# Mutating a minibinder against a Hydrogenophaga DUF732 protein

The target is a DUF732 domain-containing protein from Hydrogenophaga, possibly a single domain of it.

Target sequence: MPSRLARLLSIGFLHGVLAASAHSATPEQIEQFGALLKSQVKTTEAIEAVRDAPPGEHARWGEEVCTWVRIGKADFAATQTNLAEFFGDDLSAAIVFAARRVICPELK

Starting binder sequence: MTAFEELAAEVDRKSARFPGPAGRGARKFGTELVAAYASVADHPDNERLRKIHGQKIHRKVREEVPDSDDRADVIEVVFFAFFGARFIIAAR

Predicted starting complex, target first:
């Protein structure tokens, strides 16, 4: 049976993934995002993760947050909770904080 | 097929769209995440265990995928696997 899960995942994630792939932060947004991200991280692990990634990679993390909120998959708080399972609490909070201010300030 | 097996198959298909280290990393870490979440899906403390597995996979991706563009593509597929697995667990 073609799974409702497979169809749901394809429709929802495909729209999110395609939108994220087509969108690029401007050089100014990349710089601002990175600076704000660095100001927010507190734990050693989060600081190292940010240091070990270039500014373009930071911005892609933020663009994913904005895409998920924009397509209605989750609000910012839910997205932060979800991302914490991968990035940890500190880095996840920093990413969402910076994204909603620099990349998608139009979203509430 | 189980929901986790279907998800792993979708992860594999999405990974195949990326060439080279991005595709190999996406397949490796995406399927590892699905397997890890599947292994703890029925555990009463699965939220904490998922956090341990997810953060471990993030560290492995940072260590094993040195190119930033490849790493971003890997993370995109791993996020697909991650949200799919959480959905399956929540539906149970």
């Amino acid at each position: 049976m073609p799974s409702r899960l497979a169809r749901l995942l394809s429709i929802g994630f495909l729209h999110g993934v395609l939108a994220a792939s087509a969108h690029s932060a401007t050089p100014e947004q990349i710089e601002q995002f990175g600076a704000l991200l660095k100001s927010q991280v507190k734990t050693t692990e989060a600081i190292e993760a940010v240091r070990d990634a270039p500014p373009g990679e930071h911005a892609r993390w933020g663009e994913e947050v904005c895409t998920w909120v924009r397509i209605g998959k989750a609000d910012f708080a839910a997205t932060q909770t979800n991302l914490a399972e991968f990035f940890g609490d500190d880095l996840s909070a920093a990413i969402v904080f910076a994204a909603r201010r620099v990349i998608c300030p139009e979203l509430k | 097929m189980t929901a986790f097996e279907e998800l792993a198959a979708e992860v594999d298909r999405k990974s195949a769209r990326f060439p080279g280290p991005a595709g190999r990393g996406a397949r490796k870490f995406g399927t590892e995440l699905v397997a890890a979440y599947a292994s703890v899906a029925d555990h009463p403390d699965n939220e904490r265990l998922r956090k341990i597995h997810g953060q471990k996979i993030h560290r492995k991706v940072r260590e094993e995928v040195p190119d930033s563009d490849d790493r971003a593509d890997v993370i995109e597929v791993v996020f697909f696997a991650f949200f799919g697995a959480r959905f399956i667990i929540a539906a149970r």

All structures and binding effects here are computed rather than measured, so they may be mistaken.

## Helix 1 and the surface around target F86

What does A3I+E10R do to the starting design? Predicted binding is essentially unchanged. In binder helix 1, A3 only grazes target L5 and E10 only grazes target S10, and neither replacement makes a lasting contact. These positions appear peripheral, and the start remains the working design.

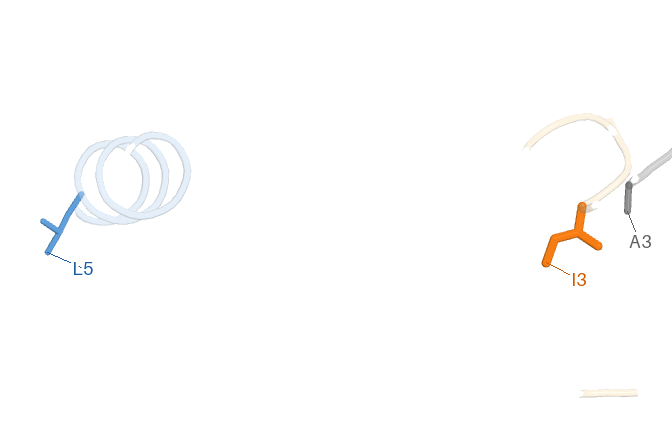
Binder mutation A3I beside target L5, with the old side chain gray, the new one orange and the target blue. Here and below, any dashes link polar atoms that lie close in one sampled model; the description keeps to bonds found in a majority of the models.

How does H58V+F87E fare? The pair is predicted to diminish binding. Binder H58, in helix 3, rests against target F86 and F87, while the binder's own F87, in helix 4, meets target L5 and L8. The mutant cannot be placed reliably, so its contacts are unknown, but losing either ring could remove useful packing.

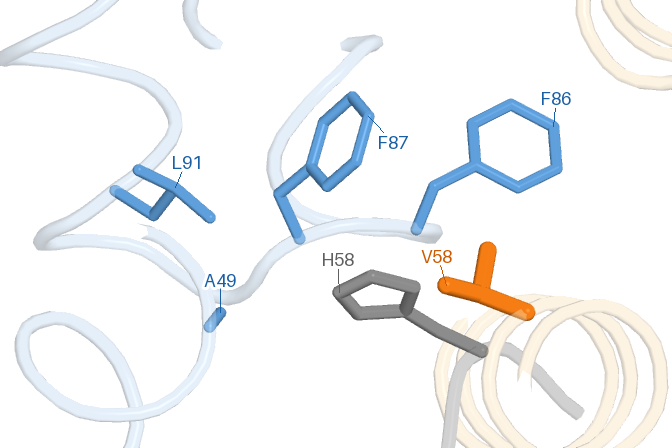
Binder mutation H58V with target A49, F86, F87 and L91.

What about H58V+F79I? This mutant is also expected to diminish binding. Binder F79, in helix 4, lies against target L83, F86 and F87, sharing the two phenylalanines with binder H58. No dependable complex emerges, though smaller, branched side chains might cover this hydrophobic patch less well.

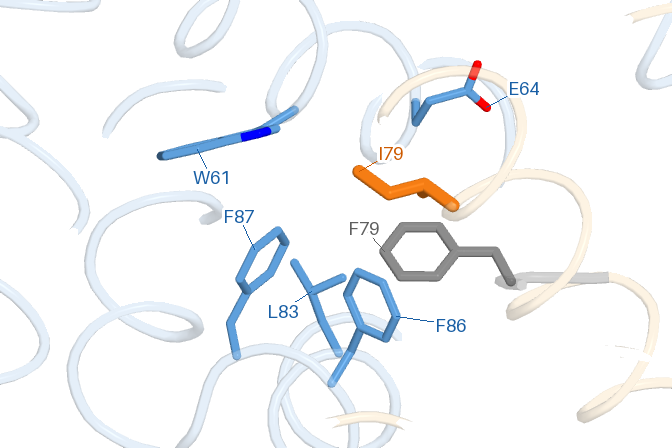
Binder mutation F79I with target W61, E64, L83, F86 and F87.

What follows from E10W+H58T? Predicted binding diminishes sharply. Binder E10 hardly reaches the target, so replacing the H58 ring with a short, polar threonine beside target F86 and F87 is the likelier cause. With paired mutations and no trustworthy pose, the tryptophan cannot be cleared of blame.

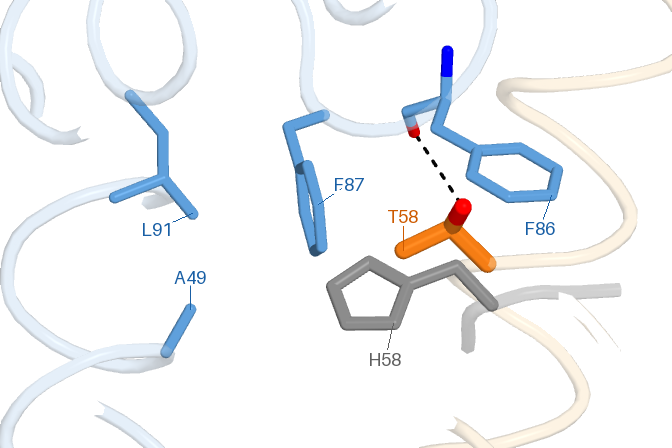
Binder mutation H58T with target A49, F86, F87 and L91.

How does K51Y+G54M, in helix 3, compare with the working design? It is predicted to diminish binding. Binder K51 lies against target A84 and E85 and forms a salt bridge with target D89, while binder G54 skims target E85 and F86. The mutant's placement is uncertain, but tyrosine cannot keep the salt bridge, and methionine may crowd a tight spot.

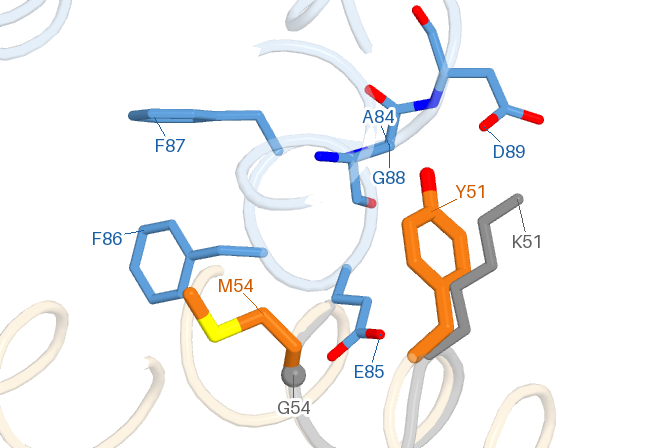
Binder mutations K51Y+G54M, laid onto the working design's pose, near target A84, E85, F86 and D89.

What does G54Y do alone? It is predicted to diminish binding greatly, and no convincing pose results. Having no side chain, glycine may let binder helix 3 approach target E85 and F86 more closely than a bulky ring allows. A residue with little contact does not necessarily have room to grow.

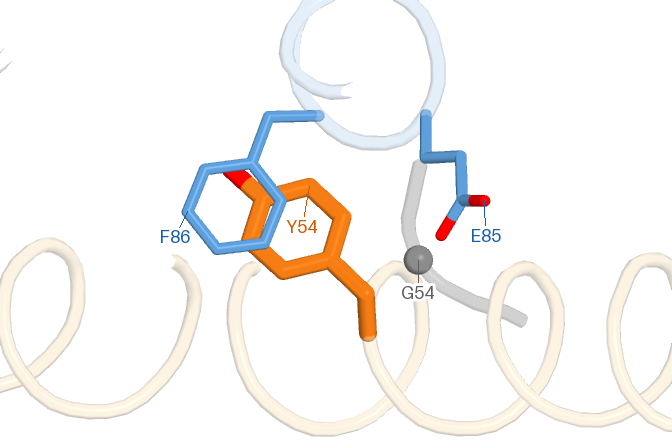
Binder mutation G54Y with target E85 and F86.

What is the effect of V78Y+F83I, in helix 4? Modelled binding diminishes. Binder V78 touches target F86, and binder F83 sits against target W68 and N82. Tyrosine may be too large for the first site or isoleucine too small for the second, but the new contacts are unresolved.

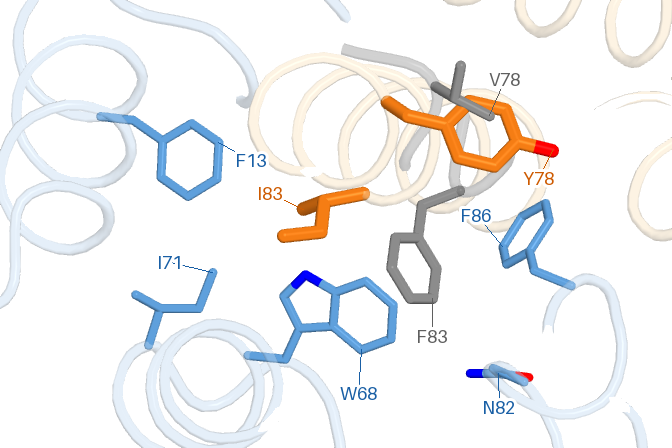
Binder mutations V78Y+F83I with target W68, N82 and F86.

Where does G54Y+F82L stand? The pair is predicted to diminish binding. It adds bulk at binder position 54 and trims binder F82, which leans from helix 4 onto target N82 and E85. The pose is unreliable, and since G54Y alone is unfavorable, the loss cannot be pinned on leucine.

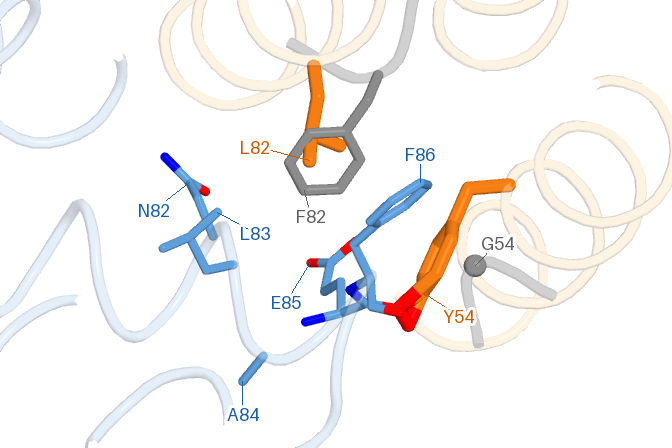
Binder mutations G54Y+F82L with target N82, L83, E85 and F86.

## Polar contacts and the binder's N terminus

What happens with R71Q? Binding is expected to diminish. From helix 4, binder R71 forms a salt bridge with target E57 and a hydrogen bond to the backbone of target D52. Glutamine is shorter and neutral, so the lost charge pair is a plausible cause, although the mutant has no well-defined placement.

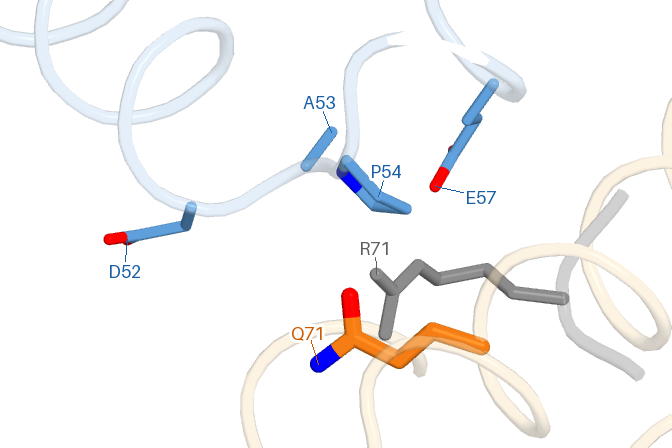
Binder mutation R71Q with target D52, A53, P54 and E57.

How does the binder respond to A3P? Predicted binding stays about level. The faint touch on target L5 gives way to no stable contact, the pose shifts, and helix 4 loses some packing. Proline is often tolerated in a helix's first turn, which may apply here. The start is still the working design.

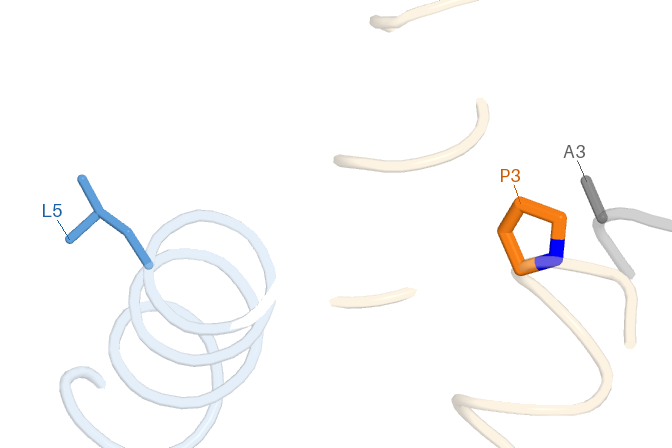
Binder mutation A3P beside target L5.

What comes of Q55R, in helix 3? It is predicted to boost binding. Like glutamine, arginine touches target G88 and makes a backbone hydrogen bond with target E85, but it adds a salt bridge to target E45 and packing against target F87. The long, positive side chain seems to outweigh the loss of salt bridges from binder K51 and R59 to target D89 and E45, respectively. This mutant becomes the working design.

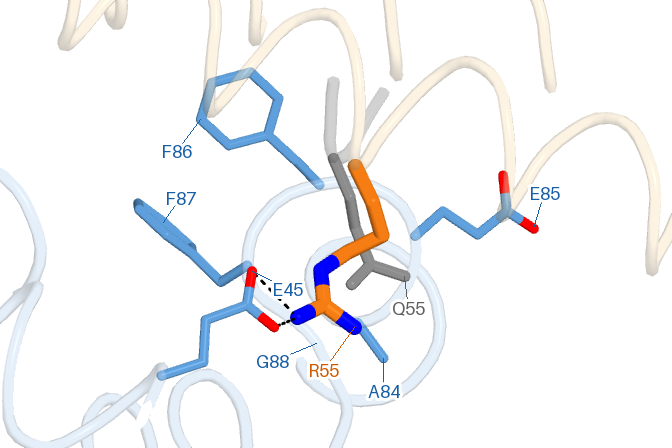
Binder mutation Q55R with target E45, E85, F87 and G88.

## Helices 3 and 4 around target E85 and W68

How does I57K+F87L perform? Computed binding diminishes. In helix 3, binder I57 brushes target F86, whereas lysine finds no regular partner. Binder position 87, which touches target L9 in the working design, moves to target W68. The pose shifts, and binder Y37, R50 and K51 lose contacts with target E85, which may explain the decline without showing which mutation causes it.

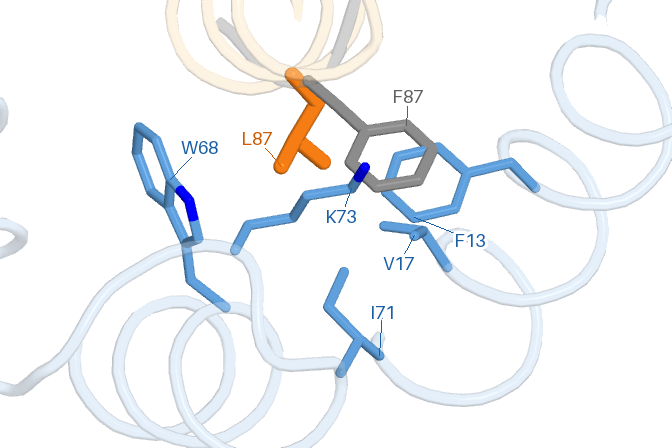
Binder mutation F87L near target W68, I71 and K73, with the old binder laid onto the new pose.

And I57A+R86N? Together they are predicted to boost binding. Binder A57 settles against target F86, as does binder F82. In helix 4, binder R86 had a hydrogen bond to target N82 and a salt bridge to target E85; asparagine instead hydrogen-bonds to that glutamate. Smaller side chains may permit a closer fit, though neither is tested alone. Both join the working design.

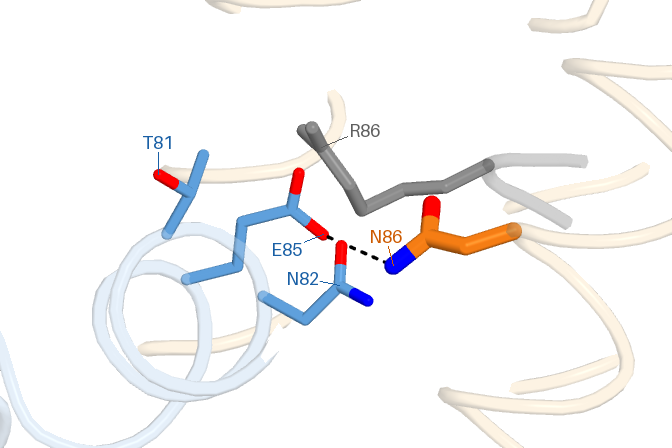
Binder mutation R86N with target T81, N82 and E85.

What does V78I bring? It leaves predicted binding much the same. Valine and isoleucine both rest on target F86, so the extra carbon apparently fits without adding anything useful. The working design keeps V78.

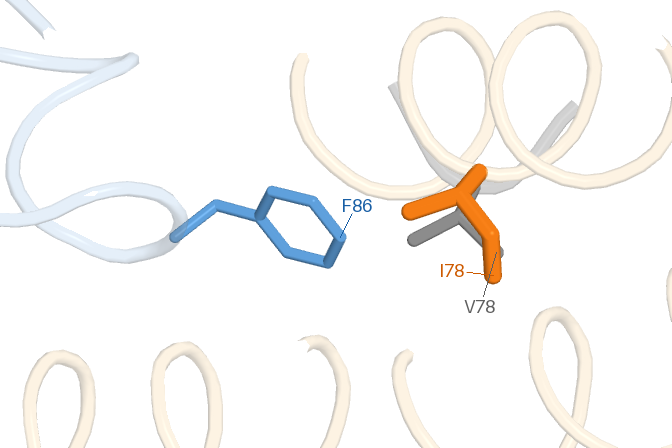
Binder mutation V78I beside target F86.

How does R50Y+S68V turn out? It is predicted to diminish binding severely. Binder R50, in helix 3, makes a salt bridge with target E85, while binder S68, in helix 4, touches target P54 and hydrogen-bonds to target E57. No credible pose is available, but the mutations remove a charge and a hydroxyl that serve separate glutamates, and either loss could matter.

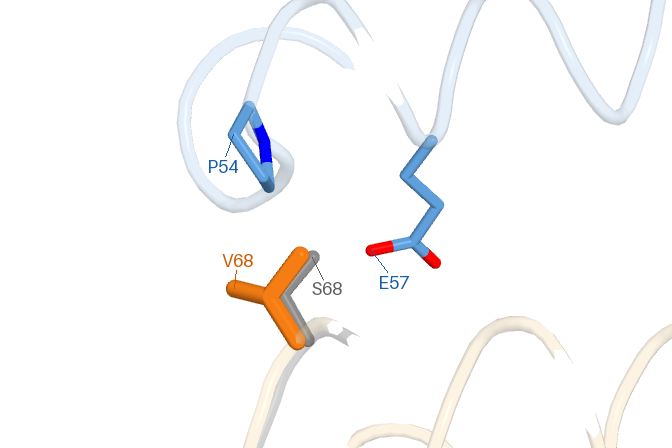
Binder mutation S68V, laid onto the working design's pose, near target P54 and E57.

## The hydrophobic face of helix 4 and its neighbors

What results from F79L+F87L? The pair is expected to boost binding. Binder L79 keeps the phenylalanine's contacts with target E64, F86 and F87 but not L83, and binder position 87 trades target S10 for W68. Binder R50 and R55 also gain packing against target E85. The leucines may seat helix 4 better, though their separate shares are unknown. Both are carried forward.

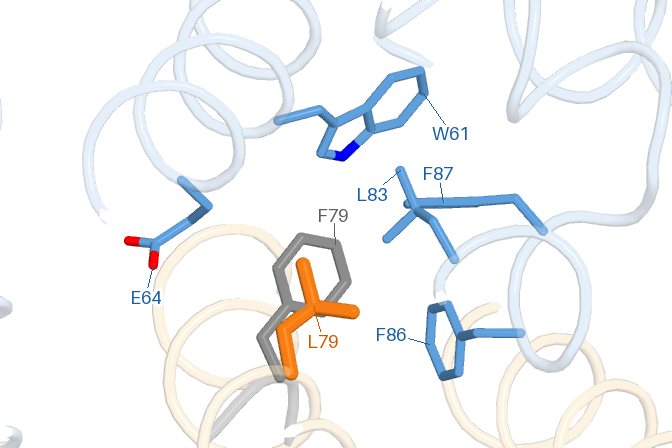
Binder mutation F79L with target W61, E64, L83, F86 and F87.

What does F82L do by itself? It is predicted to boost binding strongly. Leucine keeps the contacts with target N82 and E85 and exchanges target L83 for F86, while binder N86 gains a hydrogen bond to target N82. Some packing is lost elsewhere, but the smaller hydrophobic side chain probably fits more snugly. Its earlier pairing with G54Y may have hidden this, although the background also differed. F82L enters the working design.

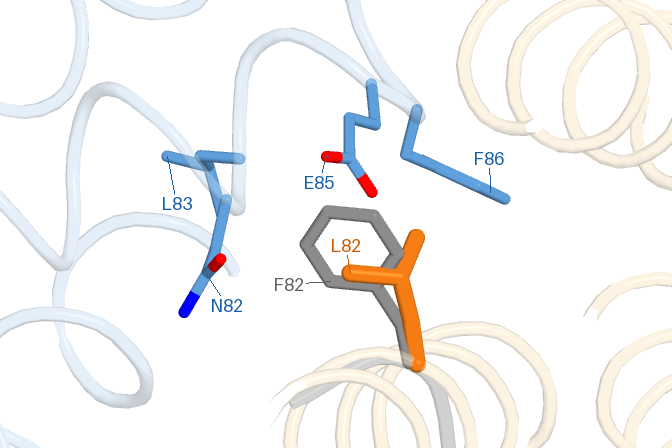
Binder mutation F82L with target N82, L83, E85 and F86.

How does G54Y+L87S compare? Modelled binding diminishes steeply. Binder Y54 now presses against target F86, but the pose shifts and binder R55 loses its contacts with target E45, E85 and F87. Binder L87 has no consistent contact in the working design, and serine only grazes target W68 and K73. Tyrosine is the likelier cause, given its effect alone, and neither mutation is kept.

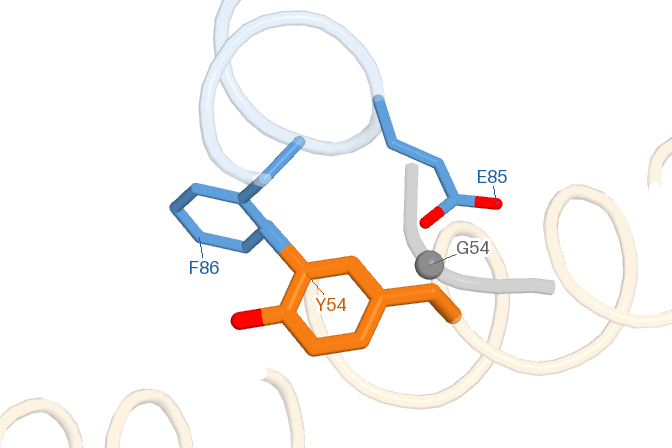
Binder mutation G54Y with target E85 and F86.

## The whole interface

The best design overall carries Q55R+I57A+F79L+F82L+R86N+F87L. It is predicted to bind far better than the start, with a confidently modelled interface.

Final binder sequence: MTAFEELAAEVDRKSARFPGPAGRGARKFGTELVAAYASVADHPDNERLRKIHGRKAHRKVREEVPDSDDRADVIEVVLFALFGANLIIAAR

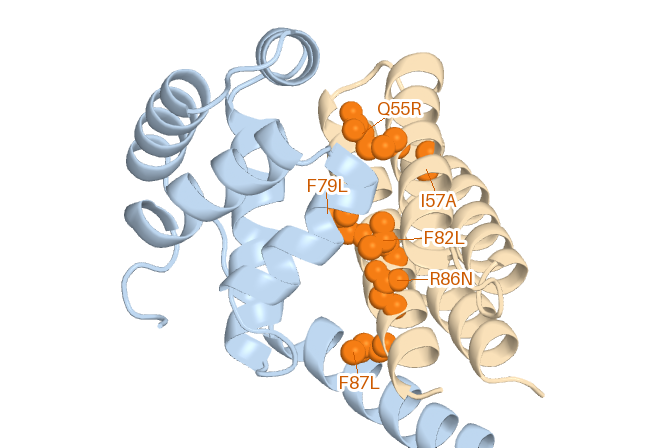
The final complex, with the target pale blue, the binder pale orange and side chains that differ from the start as orange spheres.

The predictions favor close hydrophobic packing around target F86, supplied by binder A57, H58, I75, V78, L79 and L82. Leucine in place of phenylalanine at binder position 82 has the clearest support, and position 78 accepts valine or isoleucine. Binder F80 and F83 extend the packing to target W68.

Around this patch, the predictions favor positive charges and hydrogen-bond donors facing the target's glutamates. Binder R55 pairs with target E45; binder Y37, R50 and N86 engage target E85; and binder R62, S68 and R71 engage target E57. Single mutations support arginine at binder positions 55 and 71, whereas A57, L79, N86 and L87 are supported only in pairs. Binder position 3 seems to matter little.

The predictions argue against bulk at binder G54 and against replacing R71 with glutamine. Less certainly, because the evidence comes from paired mutations, they also argue against shrinking binder H58 or F83, placing lysine at position 57 or tyrosine at 78, and giving up the polar contacts of R50 and S68.